# Case Study: A Minibinder on the Exposed Strand of a tRNA Synthetase Domain

A single tyrosine, the only one in the site, stands on a helix of this target, offering both a flat aromatic face and a polar hydroxyl. Beside it runs a strand with four alanines in a row, where the side chains are so small that a partner can come close to the backbone. The target is the phenylalanyl tRNA synthetase beta chain core domain-containing protein from a Euryarchaeota archaeon. The family helps attach phenylalanine to its tRNA.

Target sequence: MIEARNVRHIAAAAMHHKAAFTEAKSLVLSLLRDVGRAGDVAPVEDGNFIPGRAASVMVEGHEVGRFGEVHPRILEAYSLVQPVIAFELDVGPLRPSGN

The binder is a minibinder of 73 residues.

Starting binder sequence: PIRVRPYRKGGIPFAVPEDATEEQVAIAERVARKLGKTIVVIYVDDSDKPASLAELLEGLKQNVDYFRANPDQ

Backbone model:
């Protein structure tokens, strides 16, 4: 269980030859479950990602993050030669309001 | 640019921002274990904005460069 009391954002990028959208989706949904939430994903147009390989993360009608396969043109700028997935989540709104 | 610090815990390599707290490193380790591959985990306890993709990719590049130079780490 991830305790998110002192964490607002979790973001990551991973590079390997089989990095793919479905891996990122599974990771993000697993992280939501670790903070005690269930969420949905929705397609998103985001120039940072390959078209059709990006999604927004929705919890209770609010976008709390995005994930996808990073566009090859961006990878070339960083001399990264394998597929890269990336995500970011704002976990602050997901915490129970208790105080 | 974000500078990152490499970690290897339980045989799983990952990197975090140099200013990450112990709690943030523990969270990063949990993320890295779910991926099981080379990873840059960057989190910012900042109410204004998340890390940008550019920051993540610079950190990823630093992590890749580090482990390429230090394959036994």
């Amino acid at each position: 269980m991830i305790e998110a009391r002192n964490v607002r954002h979790i973001a990551a990028a991973a590079m390997h030859h089989k990095a793919a959208f479905t891996e990122a989706k599974s990771l993000v949904l697993s992280l939501l479950r670790d903070v005690g939430r269930a969420g949905d994903v929705a397609p998103v147009e985001d120039g940072n990602f390959i078209p059709g390989r990006a999604a927004s993360v929705m919890v209770e009608g609010h976008e709390v993050g995005r994930f996808g396969e990073v566009h090859p043109r961006i990878l070339e700028a960083y001399s990264l030669v394998q597929p890269v997935i990336a995500f970011e989540l704002d976990v602050g709104p997901l915490r129970p309001s208790g105080n | 640019p974000i500078r990152v610090r490499p970690y290897r815990k339980g045989g799983i390599p990952f990197a975090v921002p140099e200013d990450a707290t112990e709690e943030q490193v523990a969270i990063a380790e949990r993320v890295a274990r779910k991926l099981g591959k080379t990873i840059v985990v960057i989190y910012v306890d900042d109410s204004d904005k998340p890390a940008s993709l550019a920051e993540l990719l610079e950190g990823l590049k630093q992590n890749v460069d580090y482990f390429r130079a230090n394959p036994d780490q």

The tyrosine is Y78, and the alanines are A11 to A14 of the target. Around them lie greasy residues (L27, L31, I74, V84, F87) and charged ones (R8, D34). The starting binder meets this surface with two helices, one strand and the loops between them. Its helix 1 carries I27, R30, V31, K34 and L35; its helix 2 carries L53, L56, L57, L60 and V64. Binder K34 forms a salt bridge with target D34, while binder L56 rests against target A11 and A12.

All structures and binding effects described here are computed from models, and none has been tested by experiment.

## 1. D46E and S47H

Both mutations sit in the loop that follows the binder's strand 3. In the starting design, D46 and S47 each make only light contact with target R8.

The pair ranks level with the starting design, which stays the best design so far. E46 keeps its light touch on R8 and adds a similar one on N6, while H47 has no lasting contact with the target. E46 keeps the negative charge of D46 near a positive arginine, which probably helps explain why so little changes.

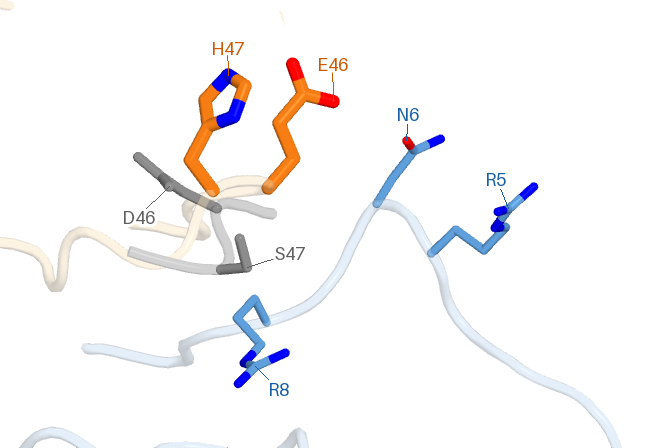
Close-up of D46E and S47H, with the old side chains in gray, the new ones in orange and target residues R5, N6 and R8 in blue. Each close-up shows one of several predicted models, with close polar atoms joined by dashes; a bond that most other predictions lack is treated as absent in the text.

## 2. L53A and L60F

Two leucines of binder helix 2 change together. L53 lies against target N48, V70 and I74; L60 lies against target M15 and V84.

This version ranks far lower than the best design so far and is dropped. A53 keeps only N48, losing both greasy neighbors. F60 shifts toward A13, A14 and M15, and its contact with V84 goes. Contacts of I27 and R30 on helix 1 are lost as well. The smaller side chain at 53 likely gives up useful hydrophobic contact, but the pair doesn't show how much of the loss belongs to each mutation.

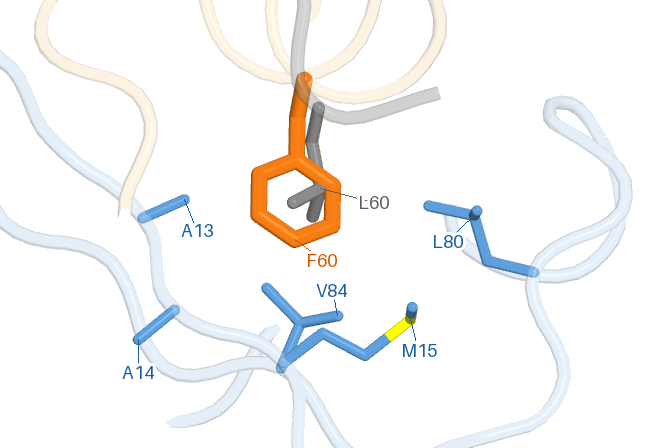
Close-up of L60F, with target residues A13, A14, M15, L80 and V84.

## 3. T38S

Residue 38 lies in the loop leading into the binder's strand 3. T38 lightly touches target A14 and M15.

The calculation finds almost no difference, so the best design so far is unchanged. S38 still brushes A14 and M15 and also comes near H16 and E23. Serine keeps the hydroxyl and gives up only a methyl group, a small change that fits the flat result.

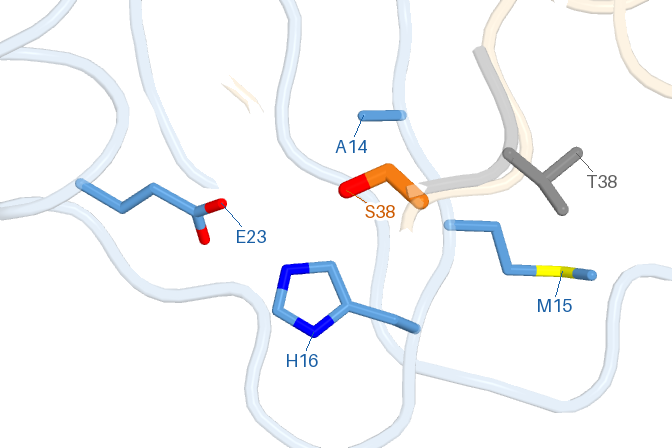
Close-up of T38S, with target residues A14, M15, H16 and E23.

## 4. R30Y

R30 is on binder helix 1, where it rests on target M1 and forms a salt bridge with target D34.

Swapping it for tyrosine is predicted to leave binding about the same, and the mutation is not carried forward. Y30 gives up the salt bridge but gains a hydrogen bond to D34, along with contacts to I2 and L31. A plausible reading is that the polar and aromatic contacts of tyrosine make up for the lost charge pairing.

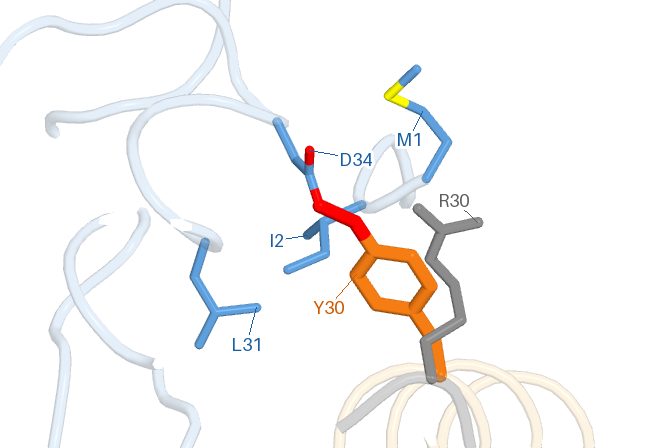
Close-up of R30Y, with target residues M1, I2, L31 and D34.

## 5. K49D and E58S

K49 is in the loop before binder helix 2 and grazes target H9. E58 is on that helix, resting against target Y78.

Together the mutations rank about even with the best design so far, which remains in place. D49 still grazes H9 despite its reversed charge. S58 is left with only a faint contact to Y78, while the unchanged K61 of the binder now reaches target L80. That new contact may offset the shorter side chain at 58, though the pair can't separate the two effects.

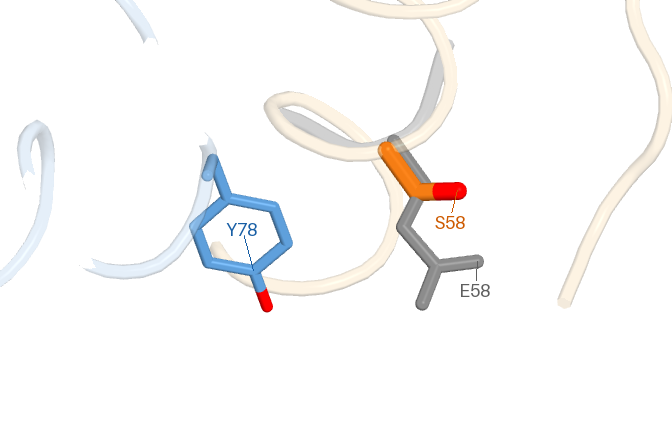
Close-up of E58S, with target residue Y78.

## 6. T38S and D45S

T38S returns, now joined by a mutation at the end of the binder's strand 3. T38 lightly touches target A14 and M15; D45 lightly touches target N6, V7 and R8.

The pair is predicted to strengthen binding, and it becomes the best design so far. The backbone of S45 now pairs with the backbone of target R8 and H9, and the backbone of binder D48 hydrogen-bonds to H9. S38 has no steady contact, and R30 loses its salt bridge with D34. Since T38S alone made little difference in the starting design, D45S is the likelier source of the gain, though it was not tried alone.

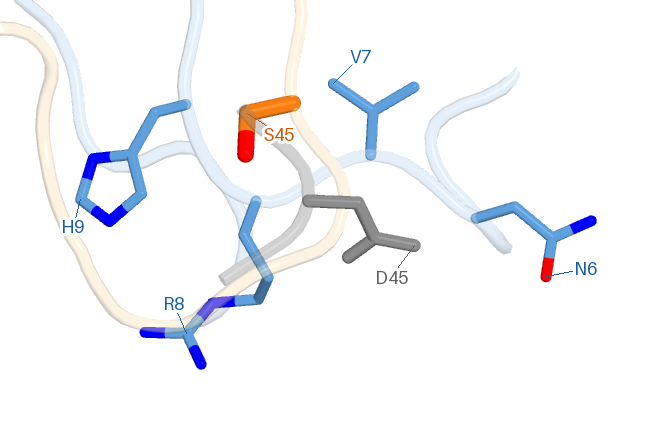
Close-up of D45S, with target residues N6, V7, R8 and H9.

## 7. L57D

L57 is on binder helix 2, against target Y78 and L80.

Aspartate here is strongly disfavored by the calculation, and the best design so far keeps its leucine. D57 still meets Y78 but no longer L80. Farther away, the salt bridge between binder D48 and target R8 disappears, as does the contact between binder P50 and target E88. The likely cause is a charged group placed where a greasy side chain had been in contact with the target.

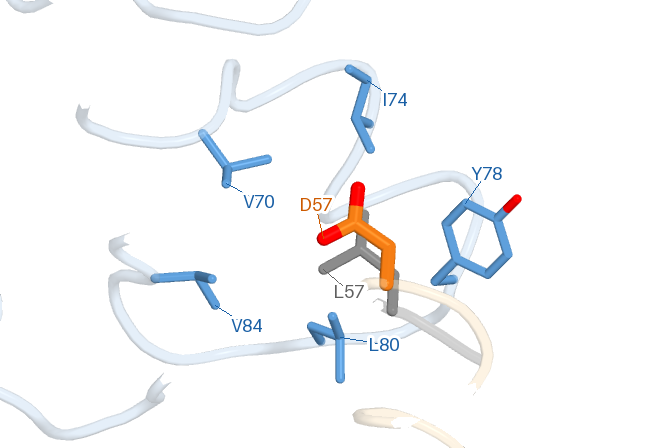
Close-up of L57D, with target residues V70, I74, Y78, L80 and V84.

## 8. I39V

I39 lies on the binder's strand 3. Its backbone pairs with that of target M15, and its side chain rests on the same residue.

Valine ranks level with isoleucine, so the best design so far stands. V39 keeps both the backbone pairing and the side-chain contact. The two residues are similarly greasy and differ by a single carbon, which probably accounts for the small effect.

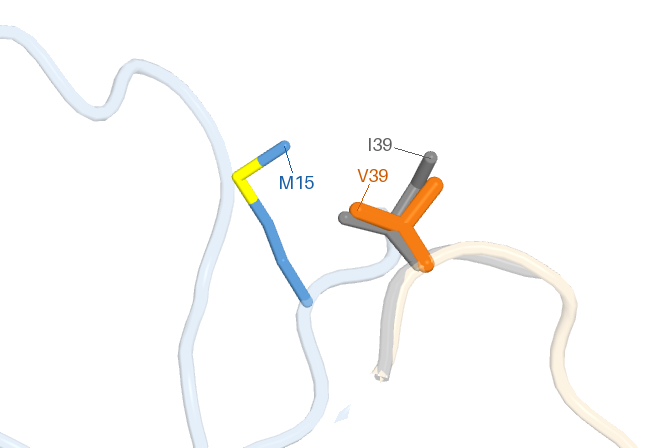
Close-up of I39V, with target residue M15.

## 9. A54I and L60F

Both mutations are on binder helix 2. A54 lightly touches target Y78, and L60 rests against target A13, M15 and V84.

The combination is expected to reduce affinity by a large margin, and it is set aside. I54 touches Y78 no more firmly than alanine did. F60 reaches A13, A14, M15 and L80 but loses V84. In the loop, D48 loses both its salt bridge with R8 and its backbone hydrogen bond to H9. The wide, rigid ring of phenylalanine may fit poorly here, but the larger residue at 54 could share the blame.

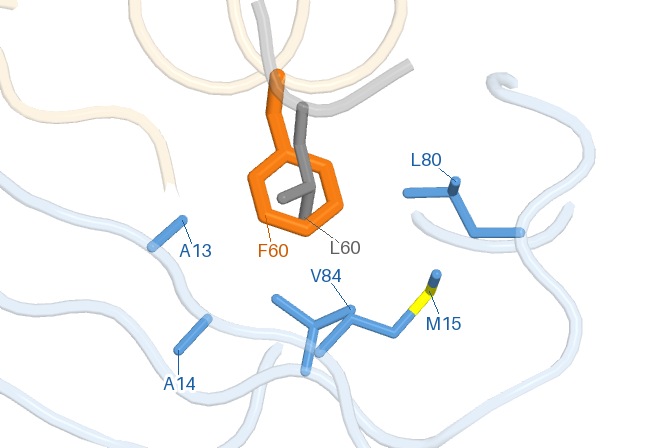
Close-up of L60F beside target residues A13, A14, M15, L80 and V84.

## 10. Y43N and K61R

Y43 is on the binder's strand 3, where its backbone pairs with that of target A11. K61, on helix 2, lightly touches target Y78 and L80.

Predicted binding hardly moves, and neither mutation is kept. N43 retains the backbone pairing, which does not depend on the side chain. R61 keeps the same light contacts, as might be expected when one positive residue replaces another.

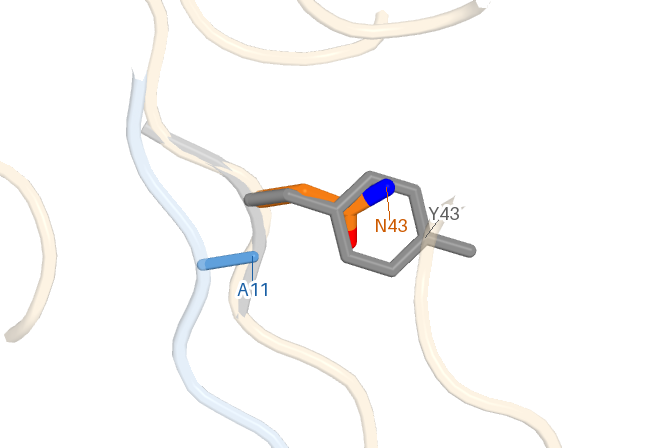
Close-up of Y43N, with target residue A11.

## 11. V40A and K49E

V40 is on the binder's strand 3, lightly touching target A13 and A14. K49, in the loop before helix 2, grazes target H9.

This pair ranks higher and becomes the best design so far. A40 now sits firmly against A14, while E49 grazes H9 much as lysine did. Elsewhere on the binder, R30 regains its salt bridge with D34, V31 meets F87 and E23 meets A4. A smaller side chain at 40 may allow a closer fit to the alanine strand, but the contribution of K49E remains unknown.

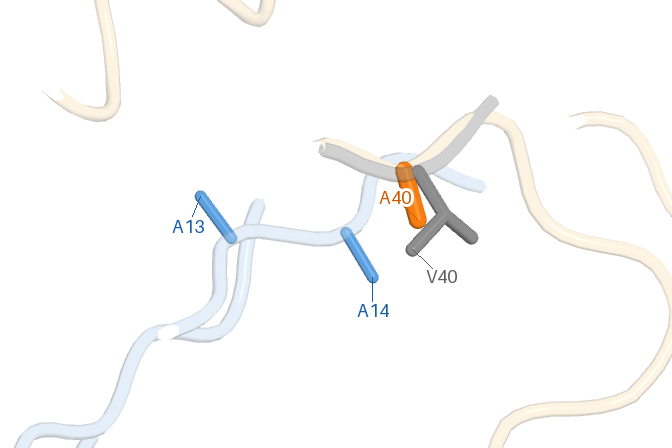
Close-up of V40A, with target residues A13 and A14.

## 12. D46E and L53E

D46, in the binder's loop, rests on target N6. L53, on helix 2, lies against target N48, V70 and I74.

The calculation disfavors the pair, and the best design so far is unchanged. E46 keeps its contact with N6. E53 gains a hydrogen bond to N48 and still meets I74, but V70 is lost. The salt bridge between R30 and D34 also goes. A charged side chain probably suits the greasy V70 and I74 less well than leucine, although the two mutations were not separated.

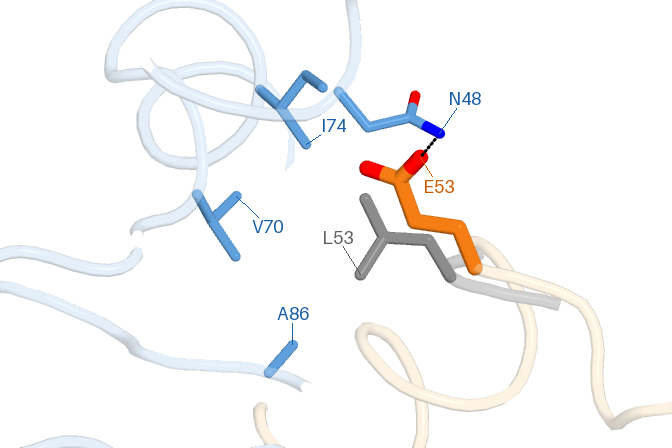
Close-up of L53E, with target residues N48, V70, I74 and A86.

## 13. V44L

V44 is on the binder's strand 3, with its side chain against target V7.

Leucine ranks worse here, and valine stays. L44 still meets V7, and the only contact lost is a distant one between binder E23 and target A4. The contacts therefore explain little; the extra bulk may simply be harder to fit.

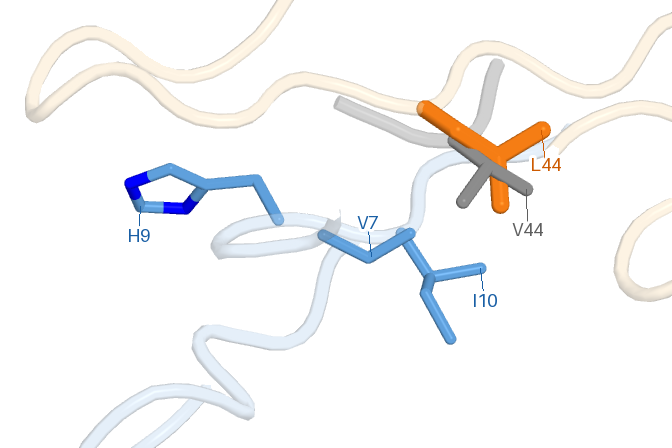
Close-up of V44L, with target residues V7, H9 and I10.

## 14. Y43F

Position 43 on the binder's strand 3 comes up again. Y43 pairs through its backbone with target A11, and its side chain has no recorded contact with the target.

Phenylalanine is favored by the calculation, and the mutation is carried forward into a new best design so far. F43 keeps the backbone pairing. Nearby, binder V41 gains a contact with target A13, while L60 loses one with the same residue. This even exchange doesn't explain the gain.

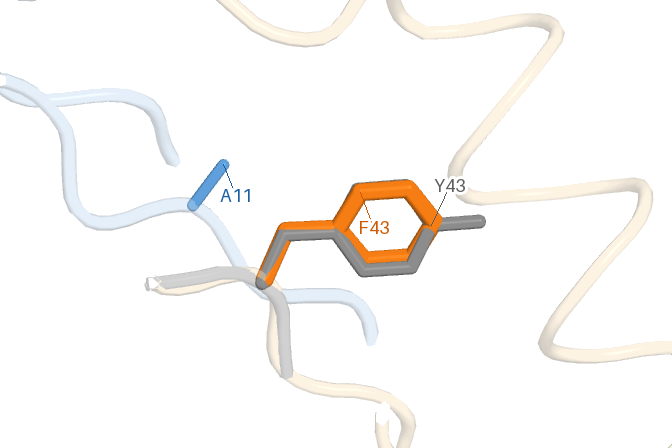
Close-up of Y43F, with target residue A11.

## 15. L56M and Q73N

L56 is on binder helix 2, resting on target A11 and A12. Q73, the binder's last residue, has no steady contact with the target.

The two mutations together make no clear difference to predicted binding, and the best design so far is retained. M56 holds the same two alanines, and N73 remains free of the target. Methionine is also greasy and similar in size to leucine, which likely makes the exchange mild.

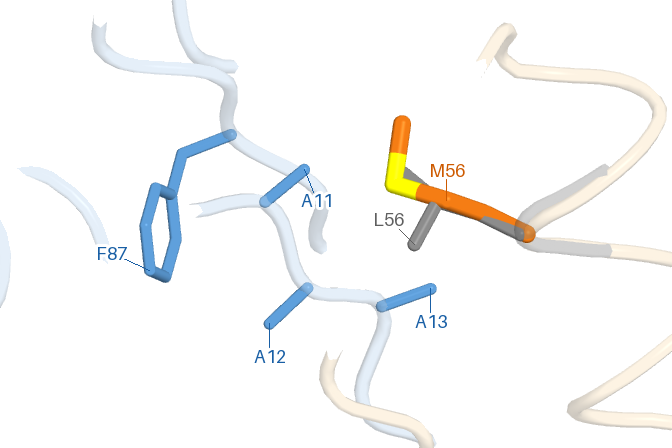
Close-up of L56M, with target residues A11, A12, A13 and F87.

## 16. L56M

The same helix 2 mutation is now made alone. As before, L56 rests on target A11 and A12.

It again ranks about level and isn't adopted. M56 keeps both alanines. Around it, binder S38 gains A14, L57 gains L80 and L60 gains A13, while V41 loses A13. With Q73N absent, the result supports the view that one greasy side chain can stand in for the other here.

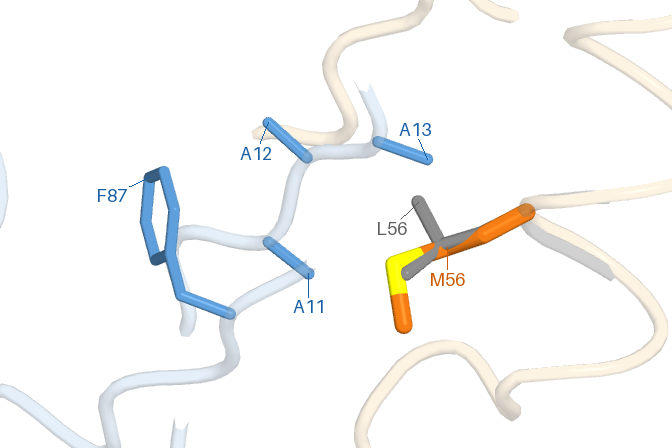
Close-up of L56M made alone, with target residues A11, A12, A13 and F87.

## 17. A51P

A51 is in the loop just before binder helix 2, lightly touching target A11 and E88.

Proline leaves the predicted affinity essentially unchanged, and alanine is kept. P51 makes fuller contact with H9 and A11, and L60 gains A13. The added contacts bring no clear predicted benefit, and nothing in them shows why.

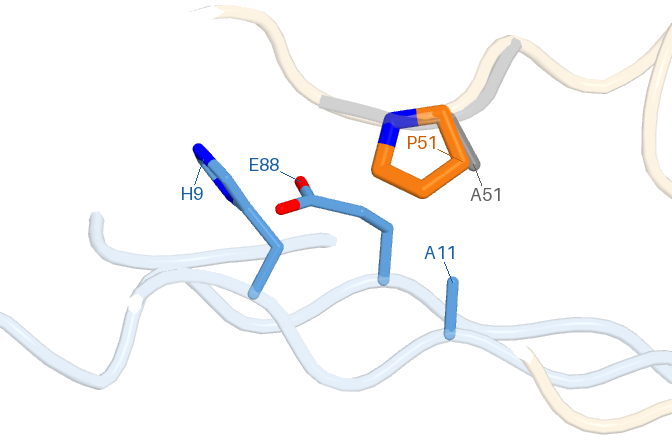
Close-up of A51P, with target residues H9, A11 and E88.

## 18. I27V

I27 is on binder helix 1, with its side chain against target I2.

Valine comes out on a par with isoleucine, so the mutation is not carried forward. V27 loses the contact with I2 and touches V7 and I10 only lightly. Both side chains are greasy and close in size, which may be why the lost contact costs so little.

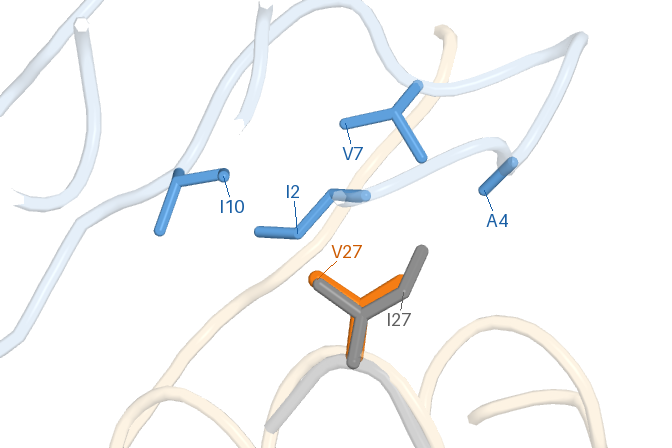
Close-up of I27V, with target residues I2, A4, V7 and I10.

## The best design overall

The best design overall is the one reached in round 14. It carries T38S, V40A, Y43F, D45S and K49E, and it ranks far better than the starting design.

Final binder sequence: PIRVRPYRKGGIPFAVPEDATEEQVAIAERVARKLGKSIAVIFVSDSDEPASLAELLEGLKQNVDYFRANPDQ

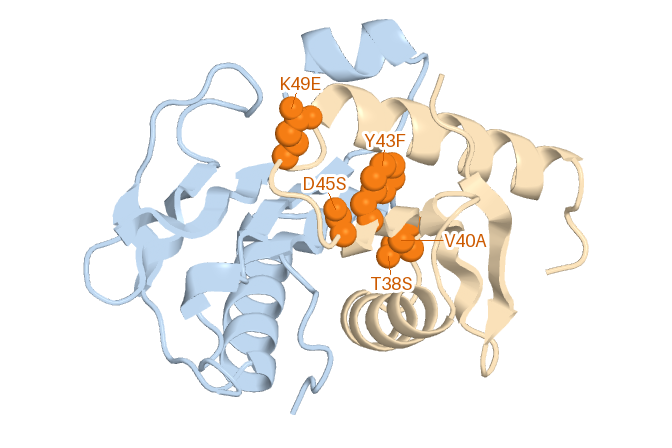
The whole final complex, with the target in pale blue, the binder in pale orange and the side chains that differ from the start as orange spheres.

## What this target wants from a binder

The predictions favor a strand laid along the target's R8 to M15 segment. In the final model, binder I39, V41, F43 and S45 all pair with it through their backbones. Small side chains suit parts of this strand: A40 and S45 both arrive in pairs that rank better, although neither was tested alone. At 44, valine is preferred to leucine. At 43, phenylalanine is favored over tyrosine, while asparagine, tried alongside K61R, is about neutral.

Helix 2 of the binder should present greasy side chains to the target. L57 faces Y78, and aspartate there is the clearest single change to avoid. L53 is best left as leucine near N48, V70 and I74, since the pairs containing alanine or glutamate both rank lower. L60 also deserves caution: both pairs containing phenylalanine fall far behind, though each has a second mutation. L56, against A11 and A12, accepts methionine.

Helix 1 looks more forgiving where it was tested. Position 27 accepts isoleucine or valine, and position 30 accepts arginine or tyrosine, both able to engage target D34. K34 contacts D34 as well and was never changed, so its importance is still an open question.

In the loops, D48 forms a salt bridge with target R8 in the final model, a sensible match of charges. Other loop changes, such as A51P, have little predicted effect. New contacts alone are a poor guide: what the predictions favor most is keeping the strand pairing and the greasy face of helix 2 intact.